The target was the SKP1 component POZ domain-containing protein from Vitrella brassicaformis.

Target sequence: MIKVQSADGELVEIPLEAARRSNVVKGILEGASDESQITLPIDAHLLNMVFHKYCGHYAGREIPVIKPPLQSTDHIGEVLLLEREVLGTADRQELYQVMKAADCLDLQSLLQLTYAAMACHIRFDQTGPAVALSKRSRLVKL

Starting nanobody, numbered sequentially along its chain: EVQLVESGGGVVQPGGSLRLSCVASRIISRNYLMAWYRQTPGNQRDWLATIFNERAINYADSVKGRFTVSRDNAKNTVYLQMNSLRPEDTALYYCRDLRGGYWGQGTLVTVSS

A model of the two together, with the target as the first chain:
Amino acid sequence: MIKVQSADGELVEIPLEAARRSNVVKGILEGASDESQITLPIDAHLLNMVFHKYCGHYAGREIPVIKPPLQSTDHIGEVLLLEREVLGTADRQELYQVMKAADCLDLQSLLQLTYAAMACHIRFDQTGPAVALSKRSRLVKL
Amino acid sequence: EVQLVESGGGVVQPGGSLRLSCVASRIISRNYLMAWYRQTPGNQRDWLATIFNERAINYADSVKGRFTVSRDNAKNTVYLQMNSLRPEDTALYYCRDLRGGYWGQGTLVTVSS
Repeated sequence: MIKVQSADGELVEIPLEAARRSNVVKGILEGASDESQITLPIDAHLLNMVFHKYCGHYAGREIPVIKPPLQSTDHIGEVLLLEREVLGTADRQELYQVMKAADCLDLQSLLQLTYAAMACHIRFDQTGPAVALSKRSRLVKL
Repeated sequence: EVQLVESGGGVVQPGGSLRLSCVASRIISRNYLMAWYRQTPGNQRDWLATIFNERAINYADSVKGRFTVSRDNAKNTVYLQMNSLRPEDTALYYCRDLRGGYWGQGTLVTVSS
């Protein structure tokens, strides 16, 4: 476990394996003792989402590469379900905050997931139920 | 491509001070996550410090208390103030854009009597 001081002044302990998935934290740890406290410009809630929830889901496993599925509704659904399973953000603002945290930490797999999920949310909203269209209402048969 | 240019290296006596600068020559949007490293011949580059902002700075134990990192975002510049220099601080000093992974060419610091 390593100790991290958050931007909001909390002390958060995170597993070493999880910390090493961040290229920024990994670089810091190369020059630090295991007794060192690391200061990150990220609130404690987001540190917990990133290092406990996301990294905990993939503990001891390789994280798969995720590409944004911009062309197919099947891929949109797959990305959104994955984000819910591994991260489970409450809303799109929280997802955006996690994306900014991933960028700050240079945690590329999480950045890819959050970016893809943001893009999928935007695309899903644009392709939502056809029921709201006036005279040209059509039921999409699956 | 981002180019990083270090400067301020030179020859200084033990106990002396130097201030290194790292300027991003073409791209400024990513300079908020910068680090300093150093390298001696035949060794890997050693991390020294990382700066996110003025309130989120981390130092290697070997330089804590002697080195101070700071930044001037208007000039896209990160500084390394090195005090109480020792002969073992002799090295080629690099800045690095941690997000992009880019390295500068380095500036040589020699601490010798």

All structures and binding effects described here were computed, not measured.

## Trial 1: R99H

R99H was tried in the binder's CDR3, and predicted binding to the target dropped. The arginine had rested against target D103 and formed a salt bridge with it, whereas the histidine variant could not be placed reliably on the target. Histidine is shorter and mostly uncharged at neutral pH, so it was probably a poor partner for the aspartate. The starting design remained the baseline.

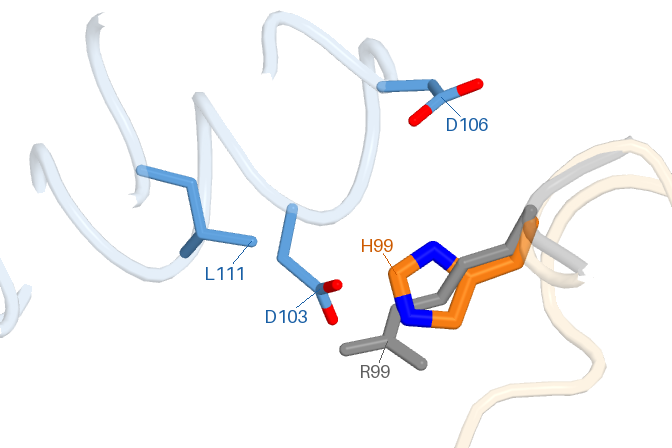
R99H overlaid on the baseline pose, with the old side chain in gray, the new one in orange and target D103, D106 and L111 in blue. Throughout, dashed lines are the polar contacts of just the one model drawn; the discussion ignores those that don't recur across predictions.

## Trial 2: E54N

Under E54N, in CDR2, modelled binding was impaired. The glutamate had made no lasting contact with the target, yet replacing it with a neutral amide left the arrangement of the complex uncertain. The contacts did not explain this result, and E54 was retained.

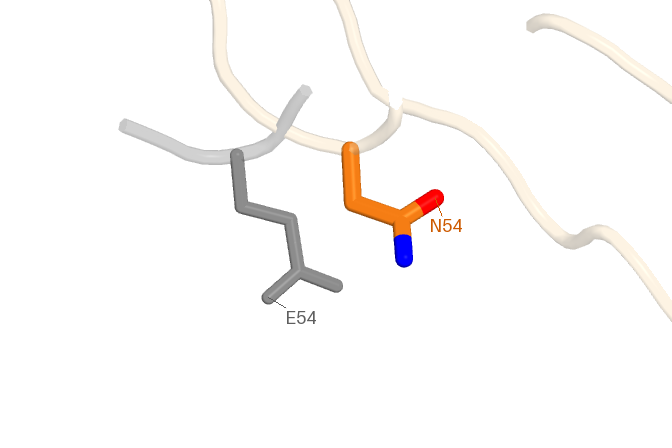
E54N overlaid on the baseline pose, with no target residue near enough to be drawn.

## Trial 3: R99N

The mutation R99N made the nanobody a worse binder in the prediction. No dependable pose emerged once the arginine that paired with target D103 was gone. Asparagine can form hydrogen bonds but has neither the charge nor the reach of arginine, which suggested that polarity alone was insufficient here. The baseline kept R99.

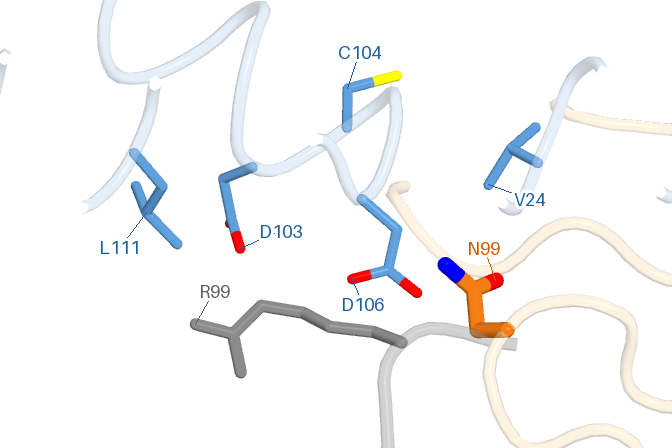
R99N with target V24, D103, C104, D106 and L111.

## Trial 4: Y32H

When Y32H was made in CDR1, computed binding went down. The tyrosine had no consistent partner on the target, and the histidine variant had no well-defined binding mode. The larger ring may have supported the shape of its own loop, but the contacts offered no explanation. The mutation was dropped.

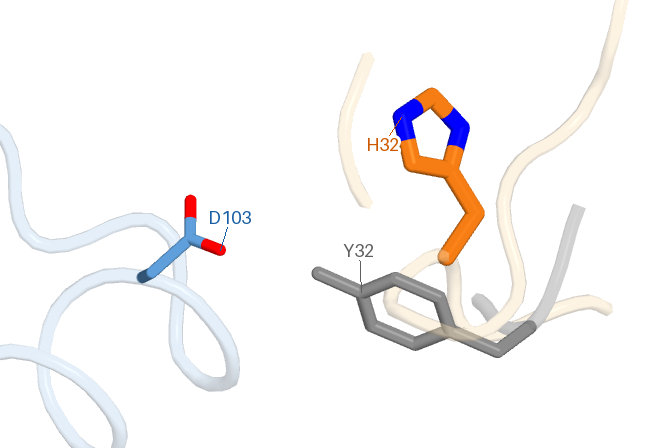
Y32H shown with target D103.

## Trial 5: A56I

For the modelled complex, A56I in CDR2 was an affinity-reducing change. Alanine had set its methyl group against P41, in a target loop; with isoleucine, the binder's position became uncertain. A bulky, branched side chain may have needed more room than the rigid proline allowed, and A56 stayed.

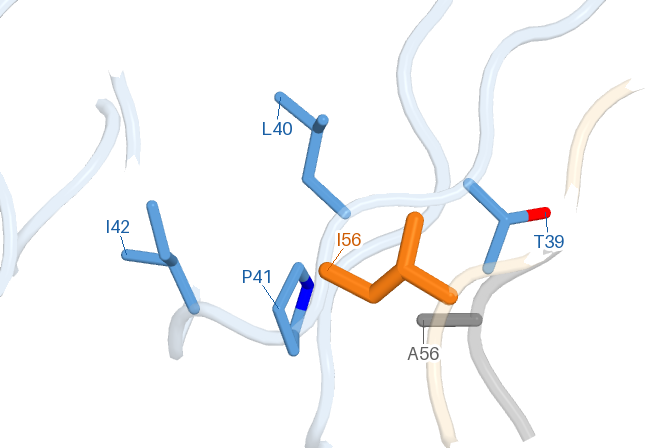
A56I overlaid on the baseline pose, beside target T39, L40, P41 and I42.

## Trial 6: F52I

F52I was tried in CDR2, and predicted binding held about steady. The phenylalanine had spanned a hydrophobic patch formed by target V24, L40, P41 and C104, of which isoleucine reached only V24 and P41. An aromatic ring was apparently dispensable in this background, although the replacement brought no gain and was not carried forward.

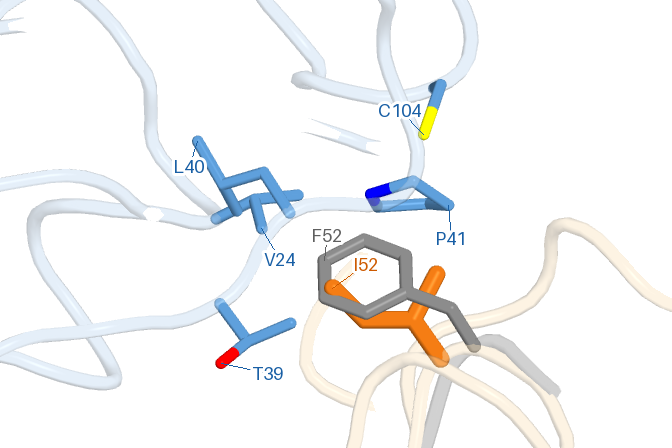
F52I among target V24, T39, L40, P41 and C104.

## Trial 7: F52M

Under F52M, binding to the target was predicted to be impaired. The ring's contacts with target V24, L40, P41 and C104 gave way to a complex too uncertain to interpret. Since isoleucine had been tolerated, loss of aromaticity alone was an unlikely cause. Methionine's flexible, unbranched chain may have offered the patch a less definite shape. The baseline kept F52.

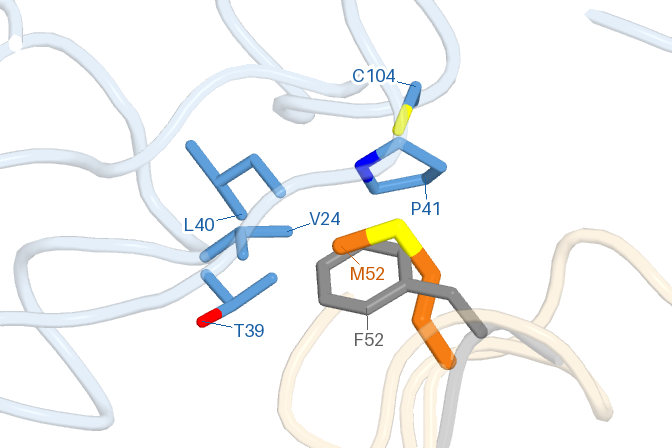
F52M with target V24, T39, L40, P41 and C104.

## Trial 8: L33P

The CDR1 mutation L33P made the nanobody bind far better in the prediction. Proline lay against V24 on a target helix, as leucine had. New contacts appeared elsewhere: binder N31 met target P41, and binder R99 came to rest against target D106.

Proline restricts the backbone while still presenting a small nonpolar surface. It may therefore have steadied CDR1 or let the binder sit differently, though the contacts alone did not establish why the gain was so large. The L33P design became the baseline.

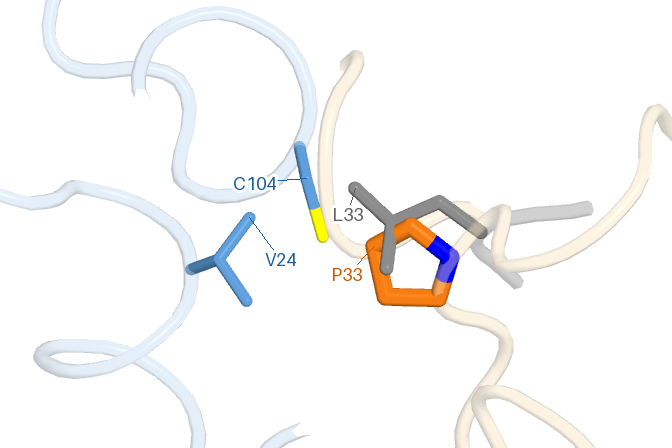
L33P beside target V24 and C104.

## Trial 9: F52Y

When F52Y was made in the new baseline, computed binding went down. Tyrosine preserved the ring's contacts with target V24, L40, P41 and C104 but lost the contact with target I28 that phenylalanine made in this background. Binder N31 also parted from target P41.

Elsewhere, binder W47 gained a backbone hydrogen bond with target G31, binder N58 gained a hydrogen bond to target T39, and binder L98 reached target I28. The cost of bringing a hydroxyl into a largely nonpolar patch plausibly outweighed these additions. F52 was retained.

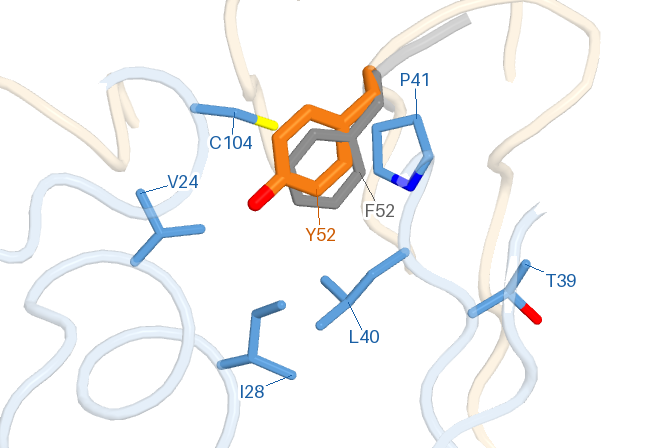
F52Y among target V24, I28, T39, L40, P41 and C104.

## Trial 10: N58H

For the binder in complex with the target, N58H in CDR2 was predicted to reduce affinity. Asparagine had lain against I38 on a target strand and hydrogen-bonded to the backbone of neighbouring T39. Histidine kept these interactions and also pressed against target I28 and T39, while binder A56 shifted from target P41 to T39. The larger ring may have nudged CDR2 into a less favorable position. The baseline was unchanged.

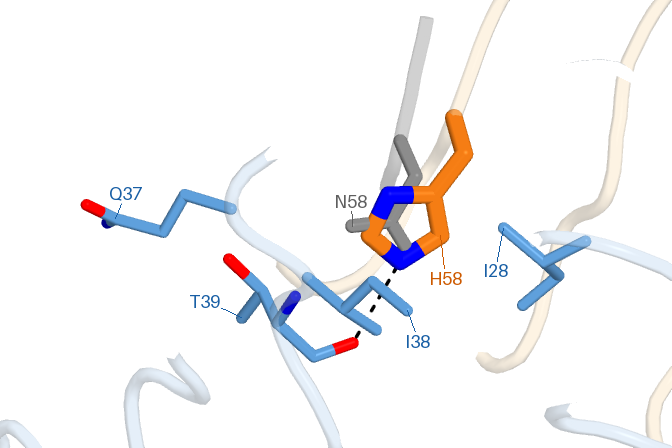
N58H beside target I28, Q37, I38 and T39.

## Trial 11: N58S

N58S was tried, and modelled binding rose. Serine maintained the contact with target I38 and the hydrogen bond to the target T39 backbone. In addition, the backbones of binder W47 and target G31 became hydrogen-bonded, and binder R96 bonded to the backbone of target G27. A smaller polar residue may have let the surfaces settle closer together.

The gain came although binder D61 approached the similarly charged target E35, binder N31 left target P41, and binder F52 left target I28. Those last losses had also accompanied F52Y, so they were unlikely to explain that result alone. N58S joined L33P in the baseline.

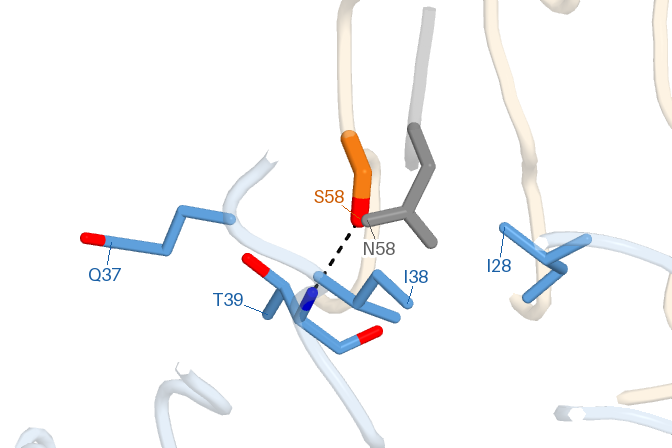
N58S with target I28, Q37, I38 and T39.

## Trial 12: R99K

Under R99K, predicted binding was improved. Arginine had by now formed salt bridges with target D103 and D106 and a hydrogen bond to the D103 backbone. Lysine kept the interactions with D103 and still lay against D106, though without that salt bridge. The close approach between binder D61 and target E35 also disappeared.

Relief of that repulsion may have contributed. Unlike histidine and asparagine in the starting design, lysine also preserved a positive charge on a long side chain, which appeared to be what D103 called for. R99K was carried forward.

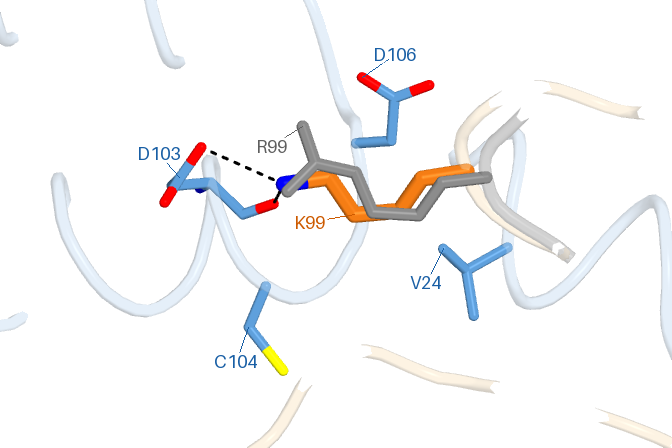
R99K beside target V24, D103, C104 and D106.

## Trial 13: T50L

The CDR2 mutation T50L left the nanobody binding much as before in the prediction. Threonine had touched target I28, and leucine extended this contact to target I38. There was evidently room for a larger nonpolar side chain, but no clear benefit came from filling it, and T50 stayed.

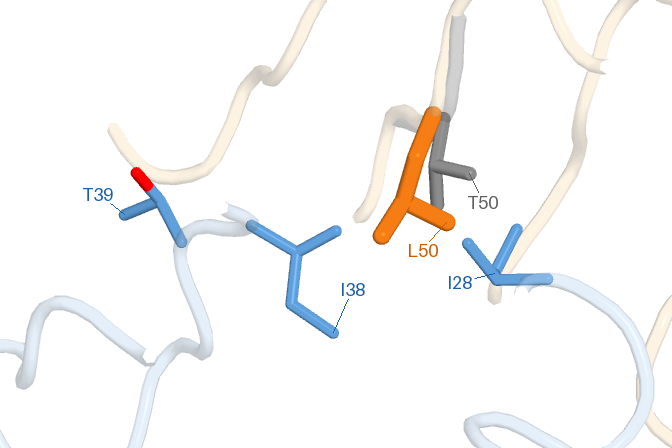
T50L with target I28, I38 and T39.

## Trial 14: L98R

When L98R was made in CDR3, computed binding fell sharply. Leucine had covered V24, G27 and I28 along the target helix, whereas the arginine variant found no reliable placement. That nonpolar face offers no acidic side chain, so burying a positive charge against it was probably costly. The baseline kept L98.

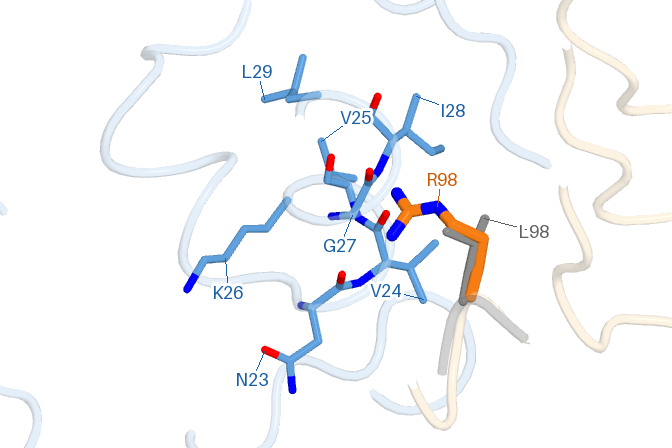
L98R overlaid on the baseline pose, alongside target residues N23 through L29.

## Trial 15: S58M

For the modelled complex, S58M was a strongly affinity-reducing change. Methionine spread over target I28, I38 and T39 but could not replace serine's hydrogen bond to the T39 backbone, and binder L98 lost touch with target V24. Histidine had kept that bond and still fared worse than asparagine, so added bulk and the missing hydrogen bond probably both mattered. S58 was retained.

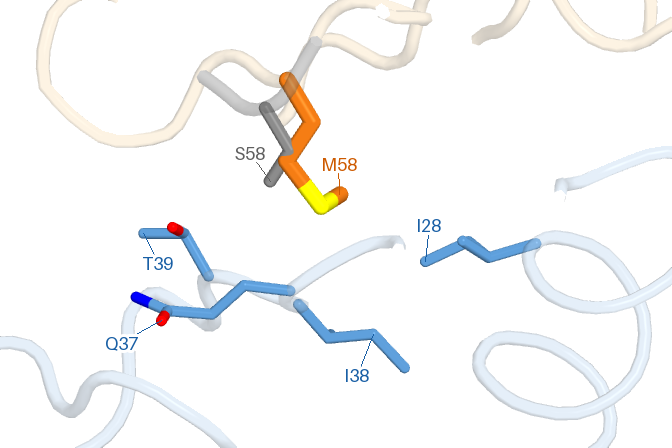
S58M beside target I28, Q37, I38 and T39.

## Trial 16: R96K

R96K was tried in CDR3, and predicted binding held roughly steady. Arginine had donated a hydrogen bond to the backbone of target G27 and formed a salt bridge with target E30; lysine only grazed those residues. These polar interactions may have contributed little overall, as often happens where water competes for the same groups. The mutation was not adopted.

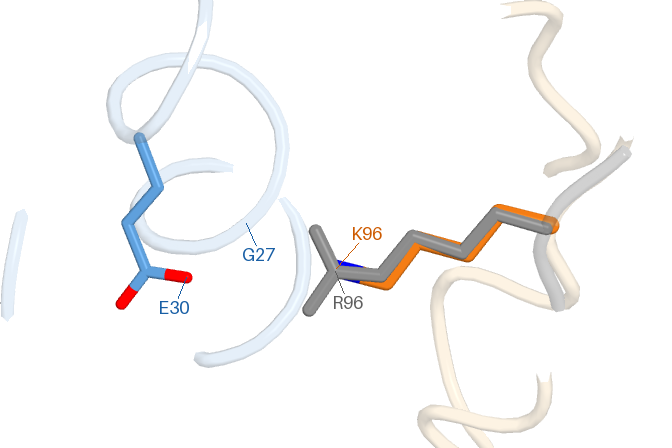
R96K with target G27 and E30.

## The final design and the target's preferences

The best design combined L33P, N58S and R99K. It was predicted to bind far better than the starting nanobody, and its interface was modelled with confidence.

Final sequence: EVQLVESGGGVVQPGGSLRLSCVASRIISRNYPMAWYRQTPGNQRDWLATIFNERAISYADSVKGRFTVSRDNAKNTVYLQMNSLRPEDTALYYCRDLKGGYWGQGTLVTVSS

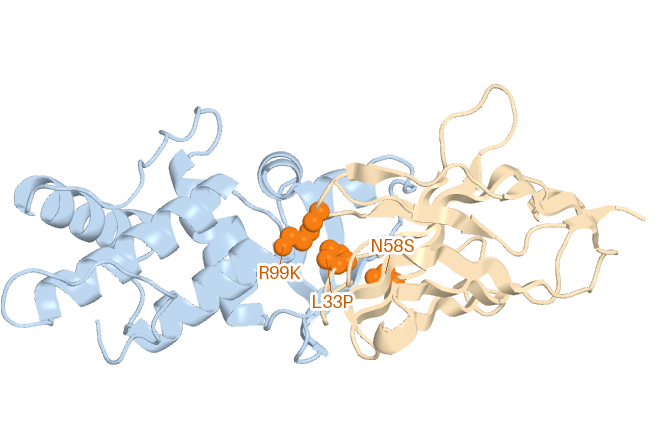
The whole final complex, with the target in pale blue, the binder in pale orange and the side chains introduced by L33P, N58S and R99K as orange spheres.

The predictions favored a largely nonpolar surface over the target helix bearing V24, G27 and I28, supplied by binder P33, W47, T50 and L98. Proline at position 33 gave the largest gain. Beside these, binder F52 and A56 covered the patch around target P41. Phenylalanine suited position 52, with isoleucine comparable in the starting background, and the small alanine was preferred to isoleucine at 56.

Around this core, the predictions favored a small hydrogen-bonding residue at binder position 58, facing the target T39 backbone, and a long, positively charged one at 99, facing target D103. Serine and lysine, respectively, were the best of those tried. Binder Y37 and R96 also bonded to the backbone of target G27, and W47 to that of target G31, although position 96 tolerated lysine and the framework residues were never varied.

The choices to avoid in the binder, by these predictions, were arginine at 98, bulk at 56 or 58, loss of the charge at 99, and tyrosine or methionine at 52. Y32H and E54N were also unfavorable, although neither original residue had a steady partner on the target. Extra contacts alone did not ensure better predicted binding, and each retained mutation made a side chain smaller while preserving its main interaction with the target.